# A nanobody against a phage tail assembly protein

The surface covered by the nanobody combined helical faces with neighboring strands and loops, mixing small, aromatic and charged side chains. It belonged to a phage tail assembly protein from Bacillales, possibly a single domain of it. All structures and binding effects described here came from prediction, and none from measurement.

Target sequence: MTENKNIFKLSKSVNFDGKEYTELTLAFGELTGSDILAAEAQYLGTGGQPTVLETSKRFQAITAAKVAKVPVELIYQLSAKDFSKITMQVQNFLLA

Starting nanobody (VHH): EVQLVESGGGLVQAGGSLRLSCVASGITISNAYMAWYRQPPGNERDWVATIYGDSKFYADSVKGRFTVSRDNAKNTLYLQMNSLEPEDTATYYCWDDGRGIWGQGTLVTVSS

Modelled complex:
Amino acid sequence: MTENKNIFKLSKSVNFDGKEYTELTLAFGELTGSDILAAEAQYLGTGGQPTVLETSKRFQAITAAKVAKVPVELIYQLSAKDFSKITMQVQNFLLA
Amino acid sequence: EVQLVESGGGLVQAGGSLRLSCVASGITISNAYMAWYRQPPGNERDWVATIYGDSKFYADSVKGRFTVSRDNAKNTLYLQMNSLEPEDTATYYCWDDGRGIWGQGTLVTVSS
């Protein structure tokens, strides 16, 4: 059991780079403003358009990857259902 | 003050090898989440490889040909590129996820 109990169980596991993932640990409580700036730098540096970042699914995916400590490419390979759920959690965290 | 400087790019023939270096200053890279990206001409930066602690991850297009590694004593991230193809032509960037910092890039050109 993780310390923060913020375990995101995948409804469909994903195989990424030879490893199977059935859950991701989302440490939202550990995020700082510096982490958000780093996510913005990654978003812009990988082709993100300037926009309202908090509502961009791509920015939300980058942020999710940061809290889960995985490459964002894993987040992109999630099922659409899992992707929608995890990015919505990020959106709710950023806008709440 | 915090800086990542890539080097080792150049012109190489298809099938050749090249080793890129990324020297960090102002930060310690041991156990850091670091990655290599590449930007083909006229395109956005694409992910190539990530190292995080003992874990290494590779894009499908480079898996088996490229190896990411780091030397903590030299505070340097490496990308060993073997069996290079013309499609590998790009500017290669070092990325430090923890600080949100890109290097300035090093150009790799693979001729057929």

Residues were numbered sequentially along each chain, without an antibody numbering scheme. Each round edited the best design so far, the current lead, and was compared with it.

## CDR1 and CDR2 against the target's loops

In round 1, Y33W taken on its own was predicted to favor binding. Tyr33 in CDR1 had rested against the target's Val70, and Trp33 reached Lys69 as well. The broader indole probably covered more of this loop, since the hydrocarbon stem of lysine offers a nonpolar surface much as valine does. The binder's Lys63 also gained a hydrogen bond to the backbone of target Asp17. The variant became the current lead.

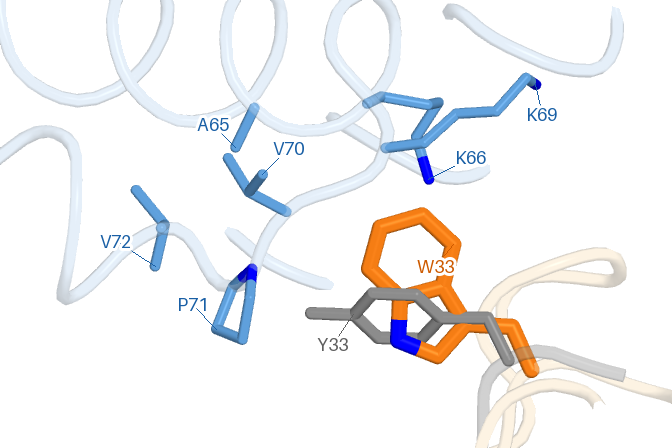
Y33W near target Lys69 and Val70, with the old side chain in gray, the new one in orange and target residues in blue. In every panel, a dashed line is a polar contact in that particular model; some don't hold up in repeat predictions, and the text doesn't count them.

Round 2 combined W33I and Y58N, and predicted binding was greatly diminished. The model could no longer place the binder reliably. Isoleucine offered less surface than the indole that had covered target Lys69 and Val70. In CDR2, Tyr58 had bonded to target Asp17 through its backbone, which asparagine would retain, although the ring was gone. Either edit could have been responsible.

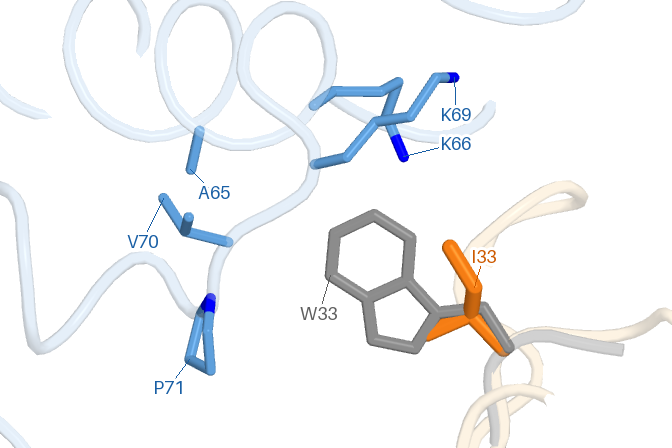
W33I overlaid on the earlier design's pose, near target Lys69 and Val70.

In round 3, F57N with G98A was computed to be strongly unfavorable for binding, leaving no dependable model of the complex. Phe57 had lain against the target's Phe16 and Pro71, a nonpolar pair probably ill suited to a small polar amide. Gly98 in CDR3 had only grazed target Ala38, but alanine could have restricted the loop's backbone. The two effects were not separated.

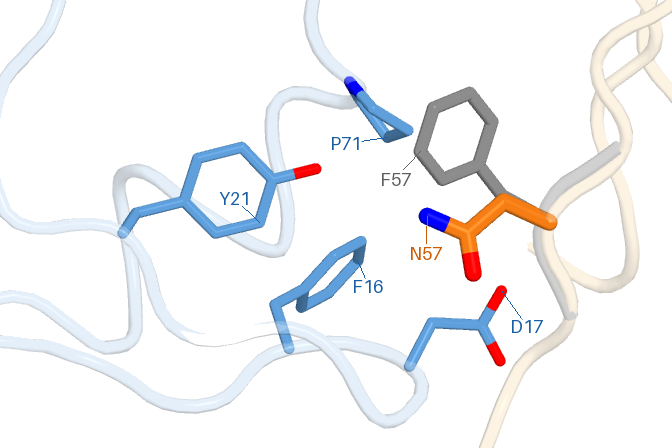
F57N overlaid on the earlier design's pose, near target Phe16 and Pro71.

## CDR3 on the helical face, with edits in CDR1 and CDR2

Taken alone in round 4, D97E was predicted to disfavor binding severely. Asp97 had held the target's Lys66 through both a salt bridge and a backbone hydrogen bond, and with Glu97 the binder's placement became uncertain. The charge was unchanged, so the extra methylene may have upset the geometry in this version of the loop.

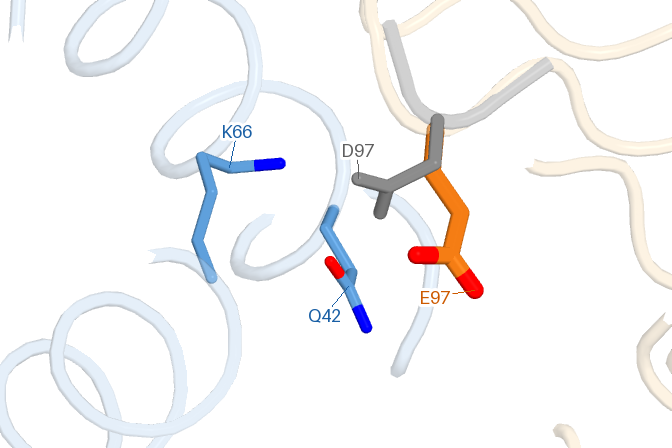
D97E overlaid on the earlier design's pose, with target Gln42 and Lys66.

Round 5 paired Y58F with G100Y, and modelled binding fell sharply, with no trustworthy arrangement of the two proteins. Phenylalanine removed only a hydroxyl from Tyr58, whose bond to target Asp17 used the backbone. Gly100 had skimmed target Ala38 and Ala41, where a tyrosine ring might have crowded the helix, though this edit was not tested alone.

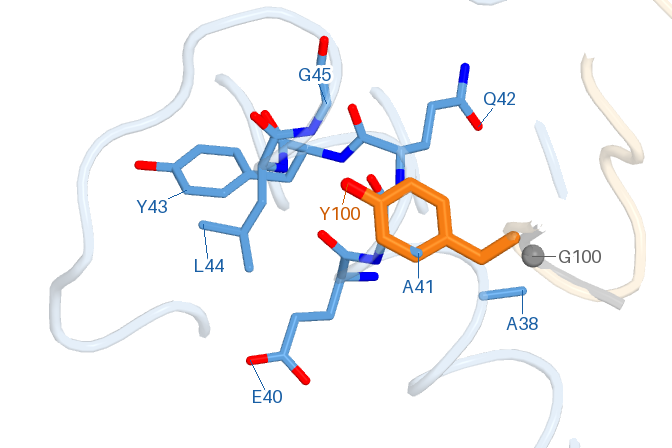
G100Y overlaid on the earlier design's pose, beside target Ala38, Ala41 and Gly45.

W33K with W95T, in round 6, was highly unfavorable for predicted binding. No convincing complex emerged. Two indoles were removed at once, one from target Lys69 and Val70 and the other from target Ala41 and Gln42. Lys33 also brought a positive charge toward a lysine-bearing loop, so lost packing and repulsion were both plausible causes.

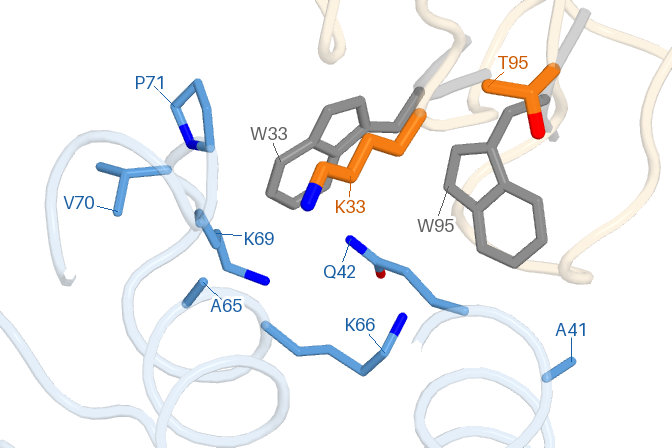
W33K and W95T, with target Ala41, Gln42, Lys69 and Val70.

In round 7, D97E together with G98D was predicted to favor binding. Glu97 kept the salt bridge to target Lys66 and leaned on Gln42, while giving up the backbone hydrogen bond. Asp98 lay against target Ala38, which glycine had scarcely reached, and formed a second salt bridge to Lys66.

The surrounding interface shifted too. The binder's Tyr37 left target Gln42 and Thr46 to hydrogen-bond with Glu73, and the binder's Glu44 lost target Gly47. Its Thr50 and Trp95 gained target Pro71 and Gly45, respectively. Since D97E alone had fared badly, Asp98 evidently made the difference in this pairing, perhaps by letting two carboxylates share one lysine. Both edits passed into the current lead.

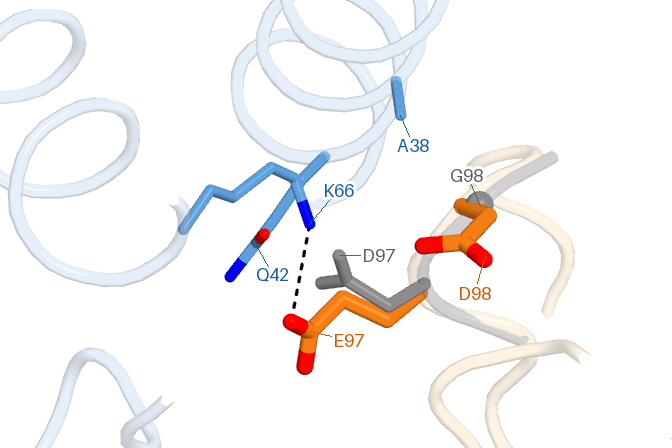
D97E and G98D with target Ala38, Gln42 and Lys66, the old binder superimposed on the new pose.

Round 8 introduced D98E, and predicted binding was diminished. The longer Glu98 lost the salt bridge to target Lys66 and made only a glancing contact with Ala38. Negative charge alone seemed insufficient here, and the shorter reach of aspartate probably mattered.

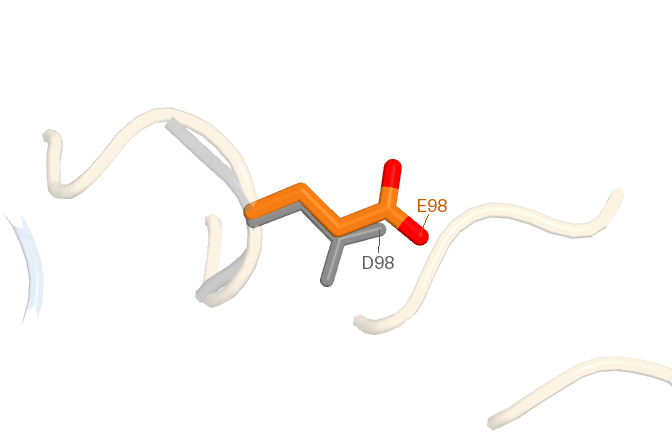
D98E, with the old binder superimposed on the new pose and no target residue near enough to draw.

In round 9, Y58T with G100D was computed to be very unfavorable for binding, and the binding mode was left unresolved. Threonine put a branched side chain at the position bonded to target Asp17. Gly100 had lightly brushed target Ala41 and Gly45, neither of which offered a positive partner for aspartate. Blame could not be assigned to one edit.

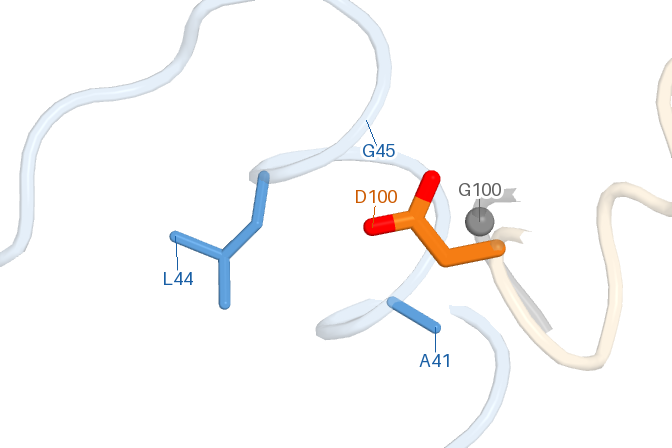
G100D beside target Ala41, Leu44 and Gly45.

By itself, D98L in round 10 was predicted to disfavor binding strongly. The binder no longer had a well-defined position on the target. Leucine might have suited target Ala38, but it could not replace the salt bridge to Lys66, which supported a role for the charge as well as the length of Asp98.

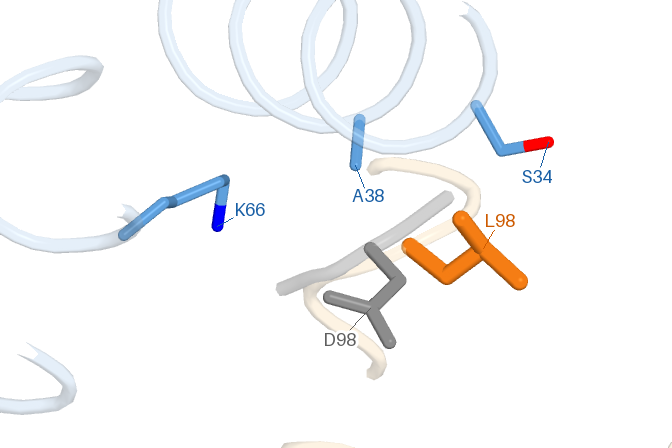
D98L with target Ser34, Ala38 and Lys66.

Round 11 combined R99L and G100E, and expected binding was much reduced, without a credible docked structure. Arg99 had made only slight contact with target Ala41, and Gly100 with Ala41 and Gly45, so the lost contacts explained little. Glutamate may have been too bulky or too polar beside the helix, or the pair may have reshaped CDR3.

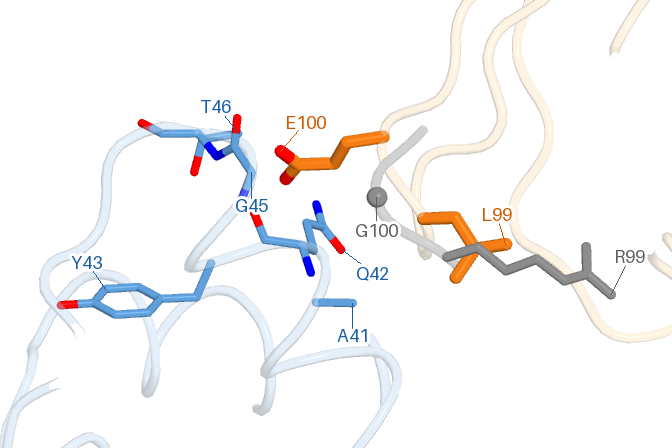
R99L and G100E near target Ala41, Gln42 and Gly45.

## CDR2 around the target's Phe16, Asp17 and Pro71

F57Y, in round 12, was unfavorable for predicted binding. Tyr57 still met target Phe16 and Pro71, but the binder's Trp47 lost its contact with Pro71 while Trp33 gained one. The added hydroxyl may have disturbed the fit of the aromatic residues around this proline.

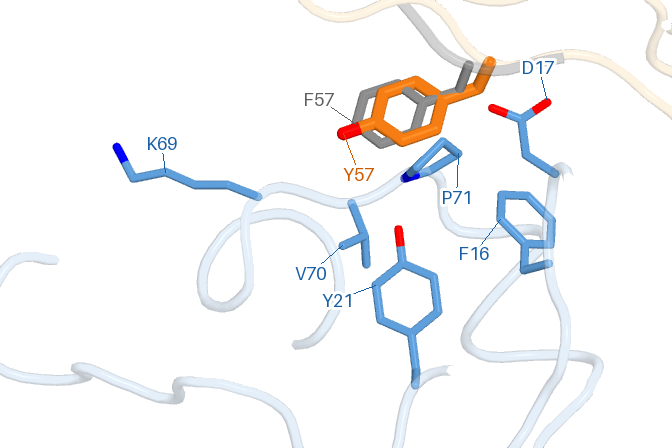
F57Y near target Phe16, Tyr21 and Pro71.

In round 13, T50W together with Y58R was predicted to disfavor binding heavily, and no reliable complex was obtained. Thr50 had fitted against target Pro71, already flanked by the binder's Trp47 and Phe57, where another large ring may have lacked room. Arginine could in principle have paired with target Asp17, but any such benefit went unseen in this combination.

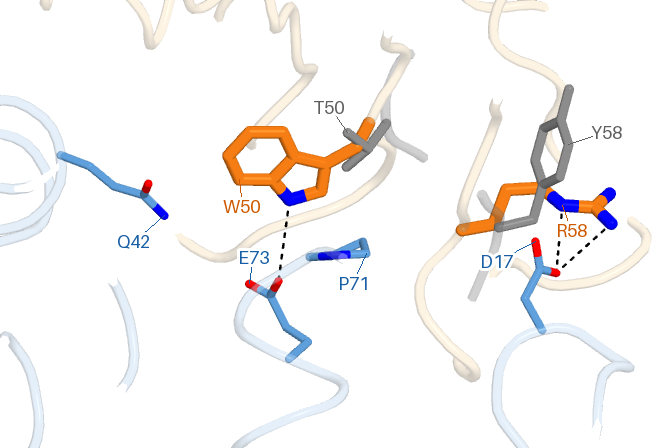
T50W and Y58R, with target Asp17, Pro71 and Glu73.

Round 14 tested Y58H, and modelled binding was diminished. His58 kept the backbone hydrogen bond to target Asp17, so the contacts did not account for the decline. The tyrosine side chain may have helped support the binder's own structure.

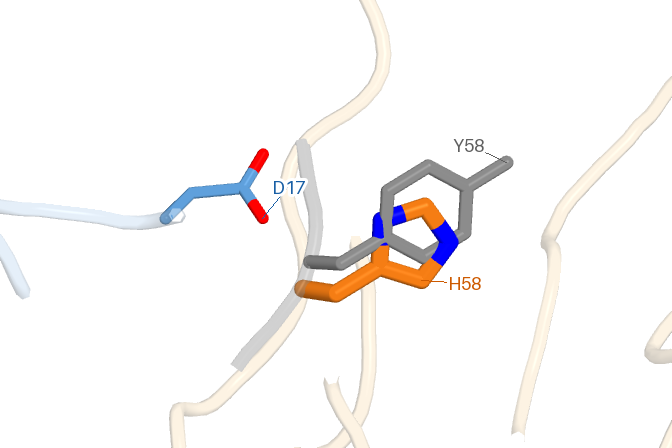
Y58H beside target Asp17.

## CDR3 and CDR1 across the helices and adjoining loop

In round 15, W95F with R99A was predicted to be favorable for binding. Trp95 had contacted target Gln42, Gly45 and Thr46, and the smaller Phe95 retained Gln42 and Thr46. Ala99, like arginine before it, hardly engaged target Ala41. The binder's Glu97 gained a hydrogen bond between its backbone and that of target Gln42. Reduced bulk may have let CDR3 settle against the helix, but neither edit could be credited separately. Both were kept in the current lead.

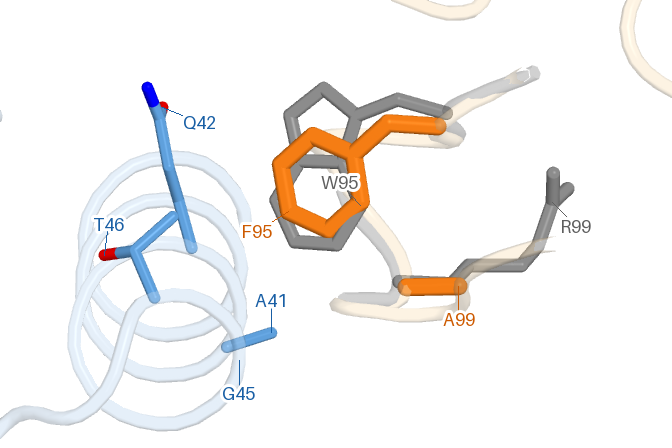
W95F and R99A with target Ala41, Gln42, Gly45 and Thr46.

Taken together, D98L and A99V in round 16 were predicted to disfavor binding markedly. Leu98 lost the salt bridge to target Lys66 and only grazed Ser34 and Ala38, while Val99 brushed Ala38 instead of Ala41. The binder's Tyr37 returned from target Glu73 to Gln42 and Thr46, and Trp33 picked up Lys66. Its Thr50 and Lys63 lost target Pro71 and Gly18, respectively. The result agreed with round 10, although valine may have contributed.

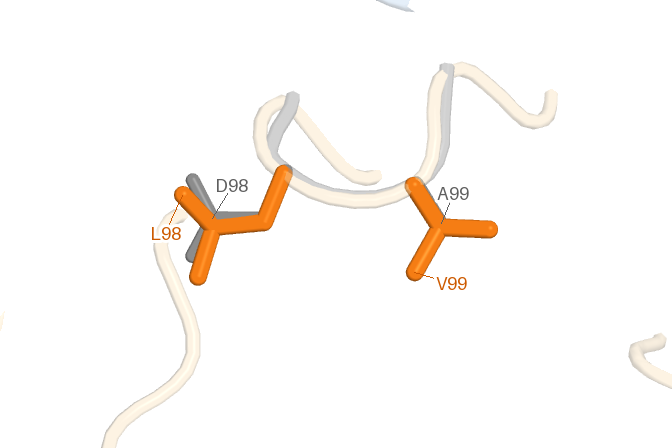
D98L and A99V, with the old binder superimposed on the new pose and no target residue within drawing range.

Round 17 made the reversion W33Y, and predicted binding was diminished. Tyr33 touched target Lys69 but lost Val70. As in round 1, tyrosine covered only one of the two residues that tryptophan spanned, which probably explained the preference.

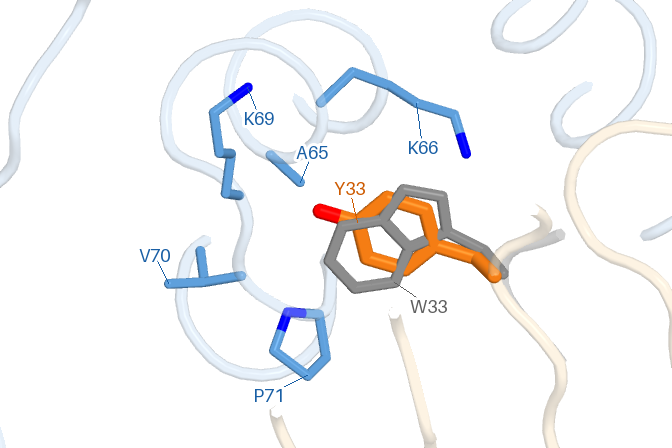
W33Y near target Lys69 and Val70.

## The interface as a whole

The best design was that of round 15, carrying Y33W, W95F, D97E, G98D and R99A. Its predicted binding was far better than that of the starting nanobody, and its interface was modelled with confidence.

Final sequence: EVQLVESGGGLVQAGGSLRLSCVASGITISNAWMAWYRQPPGNERDWVATIYGDSKFYADSVKGRFTVSRDNAKNTLYLQMNSLEPEDTATYYCFDEDAGIWGQGTLVTVSS

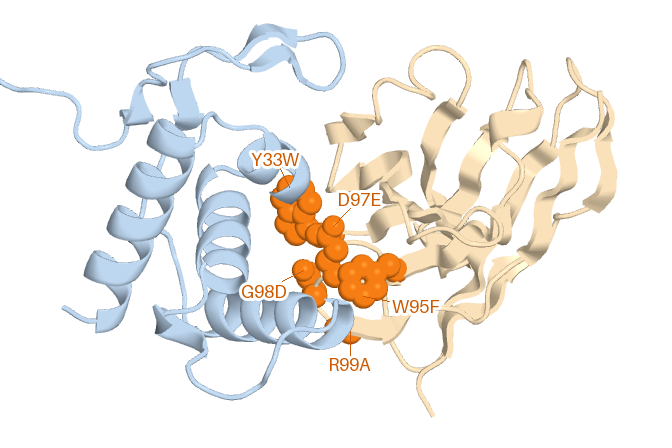
The final complex, with the target in pale blue, the binder in pale orange and side chains that differ from the start as orange spheres.

On the loop side, the predictions favored a broad tryptophan at binder position 33 over target Lys69 and Val70, and phenylalanine at 57 against target Phe16 and Pro71. The binder's Trp47 and compact Thr50 completed the packing around that proline. Tyrosine was preferred to histidine at 58, and the binder's Lys63 supplied a salt bridge to target Asp17.

On the helical side, they favored Glu97 and Asp98 as a pair against target Lys66, and Phe95 on target Gln42 and Thr46 in combination with a small Ala99. The framework's Tyr37 and Trp102, never edited, hydrogen-bonded to target Glu73 and the Gly45 backbone, respectively.

The predictions argued against lengthening Asp98 or making it hydrophobic, introducing Glu97 without Asp98, shrinking Trp33 and adding a hydroxyl to Phe57. Replacing Gly100 or enlarging Thr50 also looked risky, although those edits were only ever made alongside others.